# Variants of a minibinder against an anti-sigma factor antagonist

The target was an anti-sigma factor antagonist from Streptosporangiales.

Target sequence: MTLIDTAPLGGATASAPAGSALTLIHLCGDIDIFTTSQLRQRLLDALDYSTGLLVLNLSQVTFCGAGGLGVLIGVQGRARARGITLALTGVPLRVARLLRITGLDRRLPIMA

Starting binder sequence: MKKLTKKELREGLEYLYSIAKKVYNKQKNRDADLAYFAKRFMKLLKRMLYLLENDPSLQDALQEEYYNMKAFYDFAKDAIEKLINN

Predicted starting complex, target first:
């Protein structure tokens, strides 16, 4: 397994709409057929306690292929239906370029 | 998500492989990053096709991964066609 769990920042005291509560999840490693189900489930669980912003840190990700990006698309759809923004940070330059070329950066905004 | 037969899953994986191969062939002397992503995708799809034929216990997991890949492909279809045809 190549994923690392993180604790949400400010989760118990989330304060939307004026809140600064942010759920941050650190991802790592390669995402493949043995880890994408676990990734999907962990992100869906995070949506259950997110209040407005769920951020995925990709700085430790070595590769995220089409399967992993497909998981993010599906989770983003669920987040949008609940009024939650799914955003990315720490995106490796090669991955960011792929997101831009495919237009996926419009559904998965990248935070500085 | 509909459950696929083994034949339907094989055909879906083979189709995605053919798309990835076209991207790789077009981009390998133009854009090293796109060629890298396409090549990694081809390699994964070959592994999935091998597992589908040789390990029946993995068919459900392979189908889940196929639908993840298909979600990306469906989103990015127009961009992928430009990468193949330009």
């Amino acid at each position: 397994m190549t994923l690392i769990d993180t604790a949400p920042l400010g989760g118990a005291t989330a304060s939307a709409p004026a809140g600064s509560a942010l759920t941050l999840i650190h991802l790592c490693g390669d995402i493949d057929i043995f880890t994408t189900s676990q990734l999907r489930q962990r992100l869906l669980d995070a949506l259950d306690y997110s209040t407005g912003l769920l951020v995925l840190n990709l700085s430790q990700v070595t590769f995220c292929g089409a399967g992993g990006l497909g998981v993010l698309i599906g989770v983003q759809g669920r987040a949008r239906a609940r009024g939650i923004t799914l955003a990315l940070t720490g995106v490796p330059l090669r991955v960011a370029r792929l997101l831009r070329i495919t237009g996926l950066d419009r559904r998965l905004p990248i935070m500085a | 998500m509909k459950k696929l037969t083994k034949k339907e899953l094989r055909e879906g994986l083979e189709y995605l492989y053919s798309i990835a191969k076209k991207v790789y062939n077009k981009q390998k002397n133009r854009d090293a990053d796109l060629a890298y992503f396409a090549k990694r995708f081809m390699k994964l799809l070959k592994r999935m096709l091998y597992l589908l034929e040789n390990d029946p216990s993995l068919q459900d997991a392979l189908q889940e991964e196929y639908y993840n890949m298909k979600a990306f492909y469906d989103f990015a279809k127009d961009a992928i066609e430009k990468l193949i045809n330009n």

All structures and effects described here were computed, and none was measured in the laboratory.

## R40→M

The first candidate changed R40 in the binder's second helix, which formed a salt bridge with target D30 and lay against target F63. With methionine there, predicted affinity decreased.

M40 still touched F63 but had no charge to pair with D30, and binder Y36 lost its own contact with F63. Methionine probably replaced only the nonpolar part of the arginine's contribution. The starting design remained the incumbent, the best so far and the basis for the next swap.

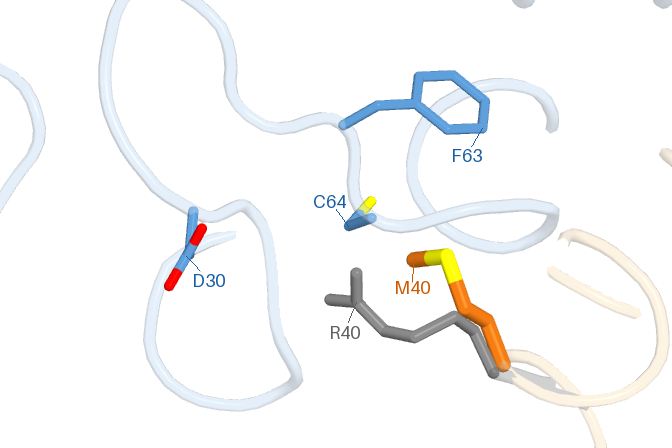
R40→M beside target D30, F63 and C64, with the old side chain in gray, the new one in orange and target residues in blue. In every panel, a dashed line is a polar contact in that particular model; only those that persist from model to model count as bonds in the text.

## F37→H

Binder F37, also in helix 2, rested against target F63, R94, V95 and L98. Swapping it for histidine decreased predicted affinity.

H37 kept R94 and L98 and made a hydrogen bond to the R94 backbone, but gave up F63 and V95. Binder Y36 also lost F63. A smaller, more polar ring seemed a poor match for this largely hydrophobic patch.

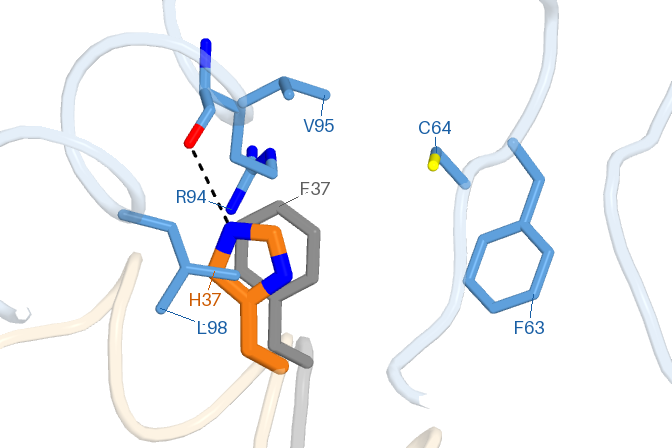
F37→H with target F63, C64, R94, V95 and L98.

## F75→W

In helix 3, tryptophan replaced binder F75, which contacted target I73, G103, L104 and R107. Predicted affinity was essentially unchanged, and the incumbent stayed.

W75 touched the same residues, suggesting that the site had room for a larger ring but nothing further to offer it.

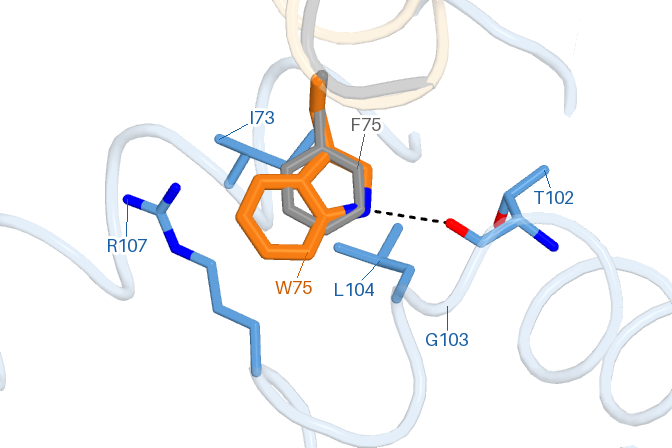
F75→W among target I73, T102, G103, L104 and R107.

## R40→Y

This candidate put tyrosine in place of binder R40, the partner of target D30 and F63. A large decrease in predicted affinity followed.

Y40 lay against F63, but the salt bridge was gone. An aromatic ring with a neutral hydroxyl apparently could not stand in for a positive charge beside the aspartate.

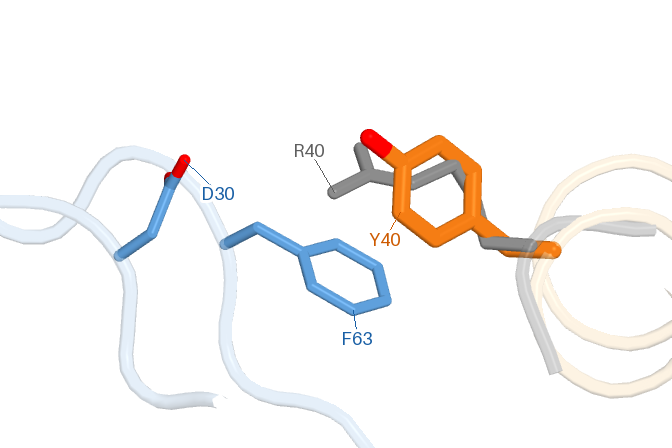
R40→Y next to target D30 and F63.

## R47→I

Further along helix 2, binder R47 leaned on target F34 and was swapped for isoleucine. Predicted affinity increased, and this candidate became the incumbent.

I47 itself made no consistent contact with the target. Elsewhere, binder F37 gained target G65, A66 and L69 while losing R94, and binder F72 lost target I73. The benefit may have been indirect, through a different seating of helix 2, but the contacts at position 47 did not explain it.

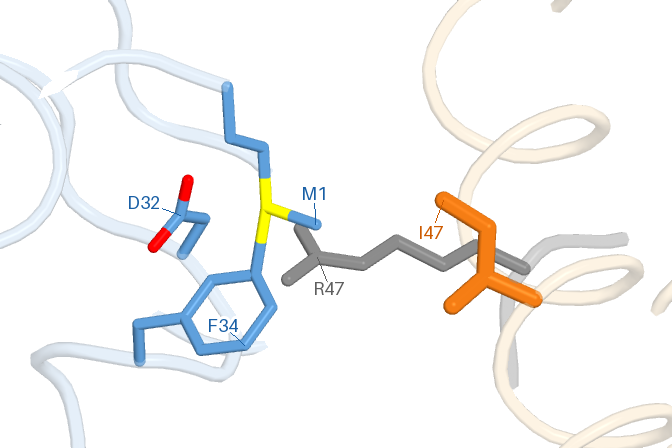
R47→I with target M1, D32 and F34.

## F37→G

With I47 in place, binder F37 touched target F63, G65, A66, L69 and L98. When glycine replaced it, predicted affinity decreased.

G37 had no stable contact with the target, and a salt bridge between binder E64 and target R40 also disappeared. As with histidine, the likely cost was lost hydrophobic packing. Glycine also tends to destabilize helices.

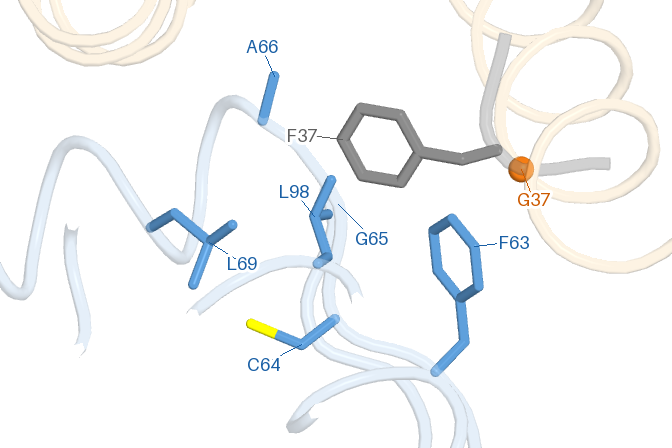
R47→I was already present in this view of F37→G with target F63, C64, G65, A66, L69 and L98.

## R40→Y with I47 present

Tyrosine again replaced binder R40, which still paired with target D30 and touched target F63 in the new incumbent. Predicted affinity decreased sharply.

Y40 retained only F63. In addition, binder F37 lost target L69, and binder M69 lost target A66. The same outcome in two backgrounds pointed to the loss they shared, the salt bridge.

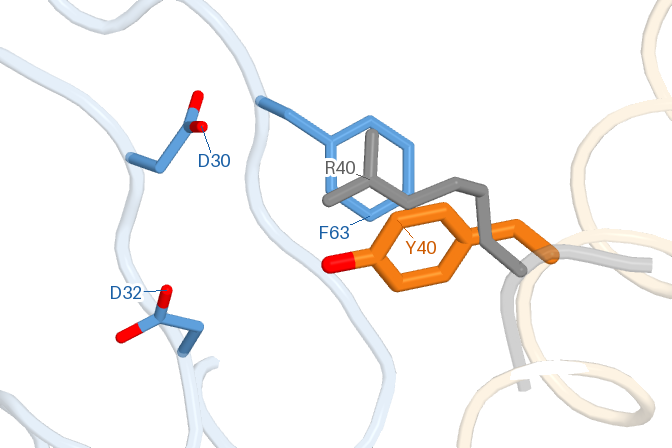
R40→Y near target D30, D32 and F63.

## F41→W

Binder F41 in helix 2 touched only target A66. Enlarging it to tryptophan increased predicted affinity, giving an incumbent that carried F41→W/R47→I.

W41 kept A66 and also reached target G65 and L98. Binder F37 traded target G65, A66 and L69 for R94 and V95, while binder M69 gained target G67. Glycine and alanine leave room on a protein surface, and the broad indole ring probably filled that room better than phenylalanine had.

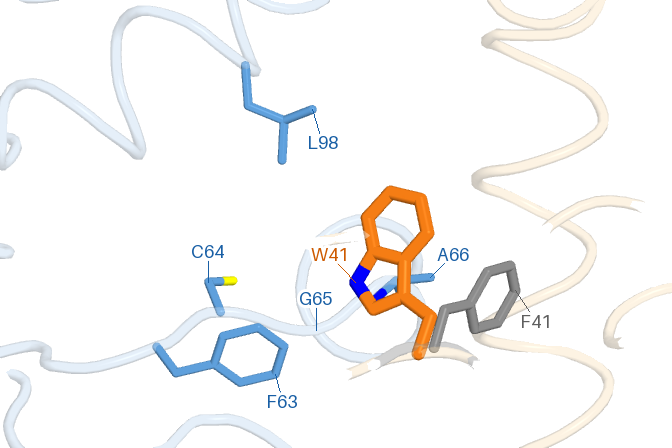
F41→W with target F63, C64, G65, A66 and L98.

## D33→W

Near the start of helix 2, binder D33 lay against target R94 and formed salt bridges with it and target R97. A swap to tryptophan left predicted affinity about level and was not kept.

W33 touched R94 but made neither salt bridge. Binder Y36 lost R94, and binder F37 moved from target R94 and V95 back to G65, A66 and L69. Packing by the large ring, or the rearrangement nearby, may have offset the missing charge.

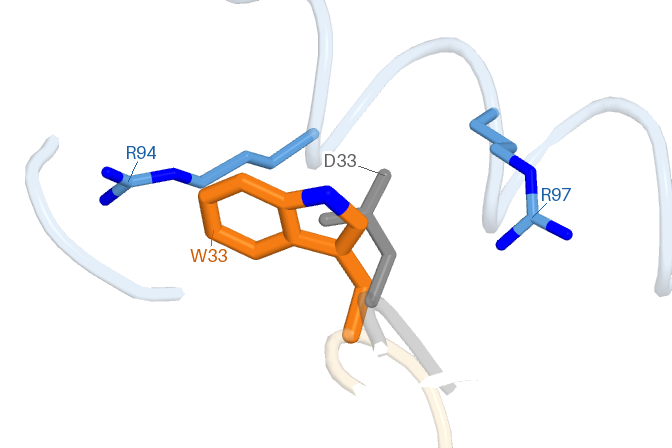
D33→W beside target R94 and R97.

## R40→F

Phenylalanine was next to replace binder R40, with its bridge to target D30 and its contact with target F63. The result was a steep decrease in predicted affinity.

F40 touched target F63 and G65, while binder M69 lost target G67. The added nonpolar contact apparently fell well short of compensating for the broken charge pair.

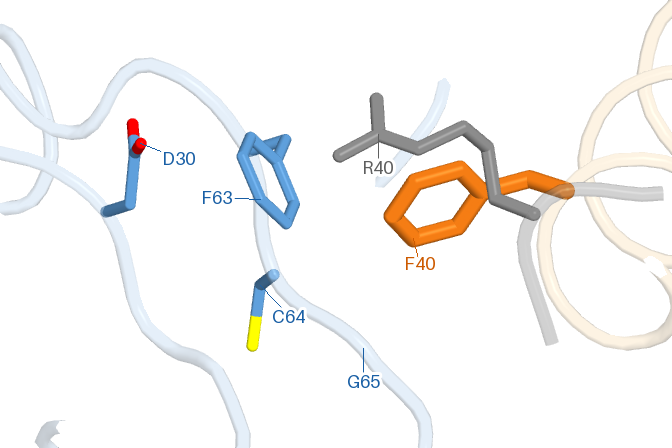
R40→F with target D30, F63, C64 and G65.

## D33→Q

This candidate exchanged binder D33, the salt-bridge partner of target R94 and R97, for neutral glutamine. Predicted affinity decreased.

Q33 still touched R94, but both bridges were lost, as was the contact between binder Y36 and R94. Tryptophan had shed the same bridges without penalty, so the charge was not indispensable. Glutamine perhaps lacked the compensating packing.

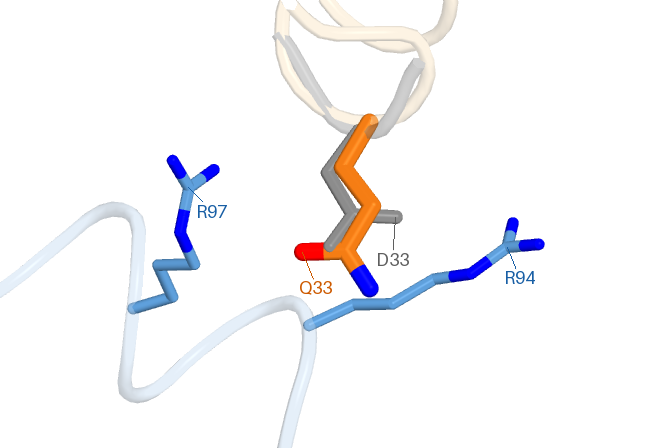
D33→Q next to target R94 and R97.

## R40→S

Binder R40, whose long side chain spanned target F63 and D30, was shortened to serine. Predicted affinity decreased by a wide margin.

S40 touched F63 but made no salt bridge. Binder F37, W41 and L44 also lost contact with target F63, G65 and D32, respectively. Small polar, flexible nonpolar and aromatic replacements had now all fared worse, suggesting that the position needed both reach and positive charge.

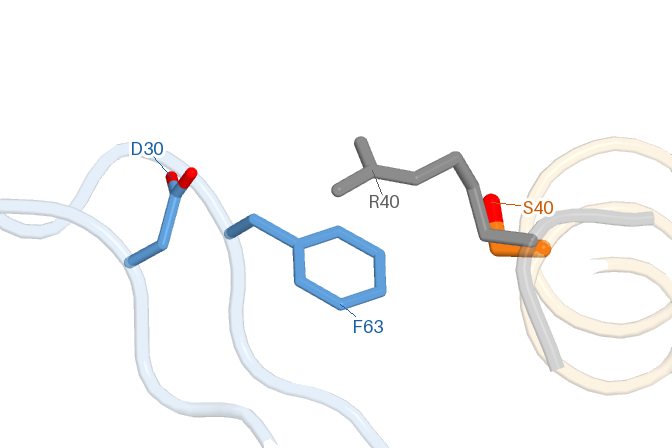
R40→S near target D30 and F63.

## L62→E

Binder L62 in helix 3 only grazed target I33. Its swap to glutamate greatly decreased predicted affinity.

The candidate could not be placed reliably on the target, so its contacts were unknown. One possibility was that the leucine helped hold the binder's helices together and that a charge disturbed their packing.

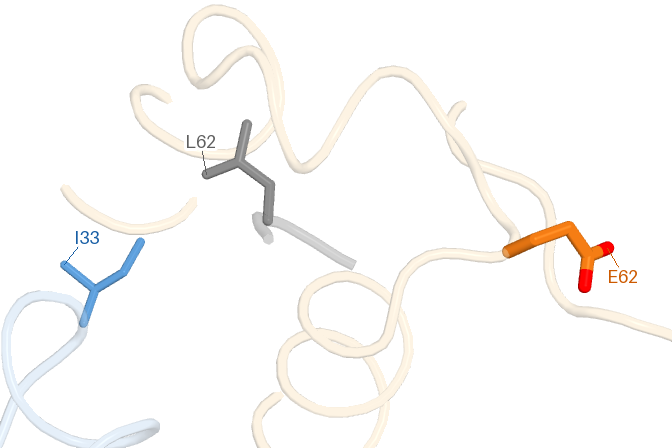
L62→E near target I33, with the variant overlaid on the earlier design's pose.

## L44→R

In the incumbent, binder L44 of helix 2 rested against target D32. Placing arginine there decreased predicted affinity.

R44 touched D32 without forming a salt bridge, so bringing opposite charges together did not ensure that they paired. The contacts offered no clear reason for the decrease.

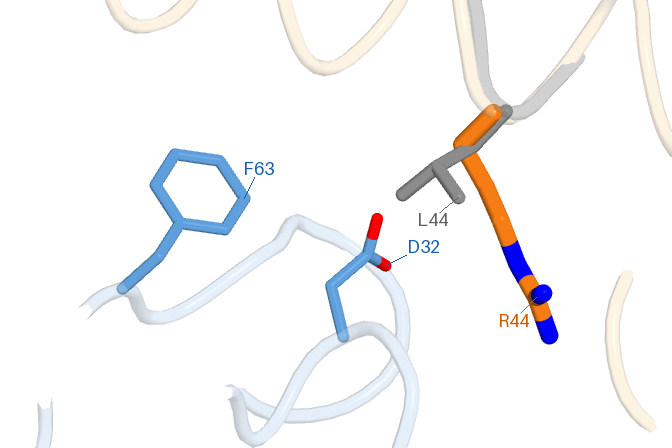
L44→R with target D32 and F63.

## L44→E

The same binder leucine, adjacent to target D32, was then swapped for glutamate. Predicted affinity increased, and the incumbent now carried F41→W/L44→E/R47→I.

E44 touched target D32 and I33 and made a hydrogen bond to the I33 backbone. Binder F37 shifted from target R94 and V95 to G65, A66 and L69, while binder W41 lost G65. A carboxylate can accept a hydrogen bond from a backbone amide, which leucine and arginine side chains cannot. That bond and the altered packing plausibly outweighed repulsion from nearby D32.

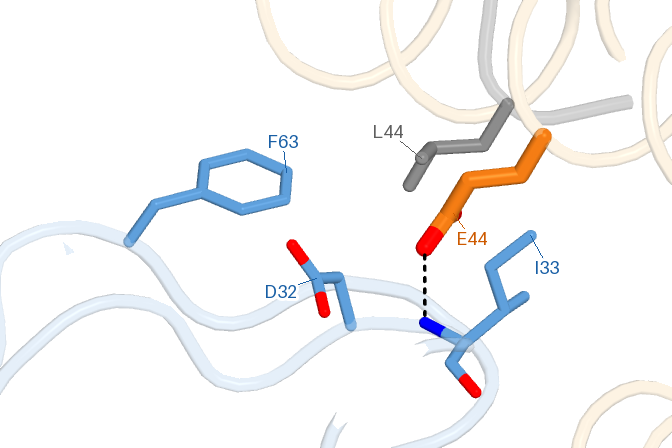
L44→E with target D32, I33 and F63.

## E64→R

Binder E64 in helix 3 formed a salt bridge with the target's R40. Reversing its charge with arginine made little difference to predicted affinity, and the incumbent stood.

R64 found no lasting partner on the target. The original bridge probably contributed little, as is common for charge pairs exposed to water.

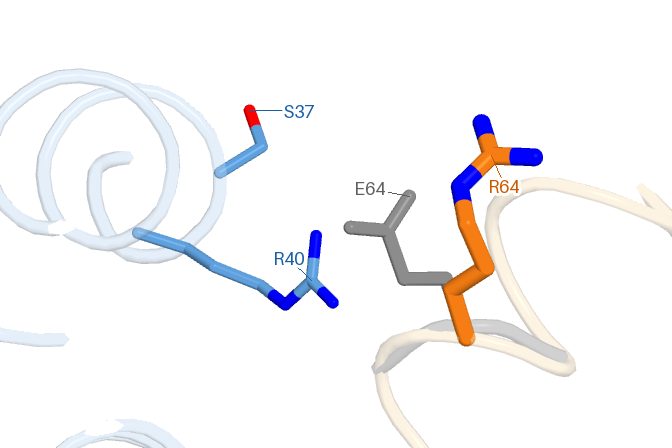
E64→R beside target S37 and R40.

## L34→Y

Tyrosine replaced binder L34, a helix 2 residue in contact with target I101. Predicted affinity held about steady, so the leucine was retained.

Y34 also touched I101 and gained no other partner. Either side chain seemed to supply enough nonpolar surface for this contact.

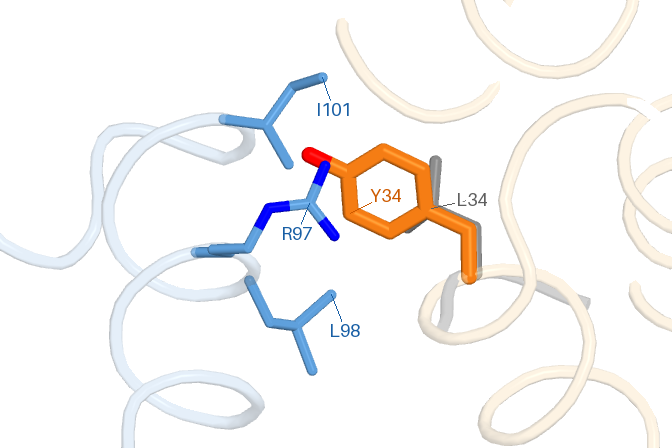
L34→Y with target R97, L98 and I101.

## D33→Q with E44 present

Glutamine again replaced binder D33, which in this incumbent touched target R94 but formed a salt bridge only with target R97. There was no appreciable change in predicted affinity, and the swap was not carried forward.

Q33 kept the R94 contact and lost the bridge. The same swap had been costly when the aspartate paired with both arginines, so there may simply have been less to lose here.

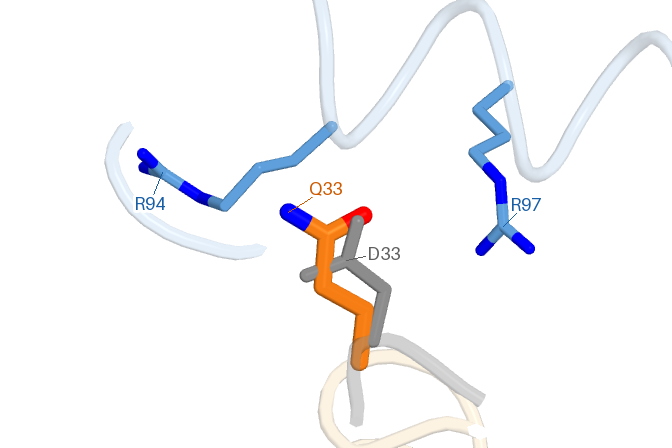
D33→Q near target R94 and R97.

## F41→W/L44→E/R47→I

The best design of the series combined three swaps in helix 2. Its predicted affinity was greatly increased over that of the start, and its interface was modelled with confidence.

Final binder sequence: MKKLTKKELREGLEYLYSIAKKVYNKQKNRDADLAYFAKRWMKELKIMLYLLENDPSLQDALQEEYYNMKAFYDFAKDAIEKLINN

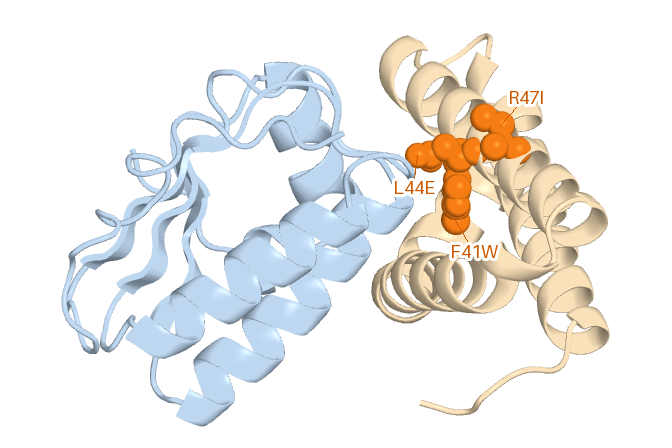
The final complex, with the target in pale blue, the binder in pale orange and the side chains from F41→W/L44→E/R47→I as orange spheres.

The predictions most consistently favored arginine at binder position 40, which in the final design paired with both target D30 and D32 and lay against F63. Around it, they favored phenylalanine at 37 for the hydrophobic patch including target F63 and L98, tryptophan at 41 over target A66, and glutamate at 44 to bond with the backbone of target I33. Isoleucine was preferred to arginine at 47 and ultimately touched I33 as well.

In helix 3, binder F72 and F75 covered the surface around target L69, I73, T102 and L104, although F72 was never varied. Position 75 accepted either phenylalanine or tryptophan, 34 either leucine or tyrosine, and 64 either charge. Aspartate at 33 suited target R94 and R97, but its value depended on the replacement and the background.

The predictions argued against removing the charge at binder position 40, putting a small or polar residue at 37, placing arginine at 44, or introducing glutamate at 62, even though that position hardly met the target.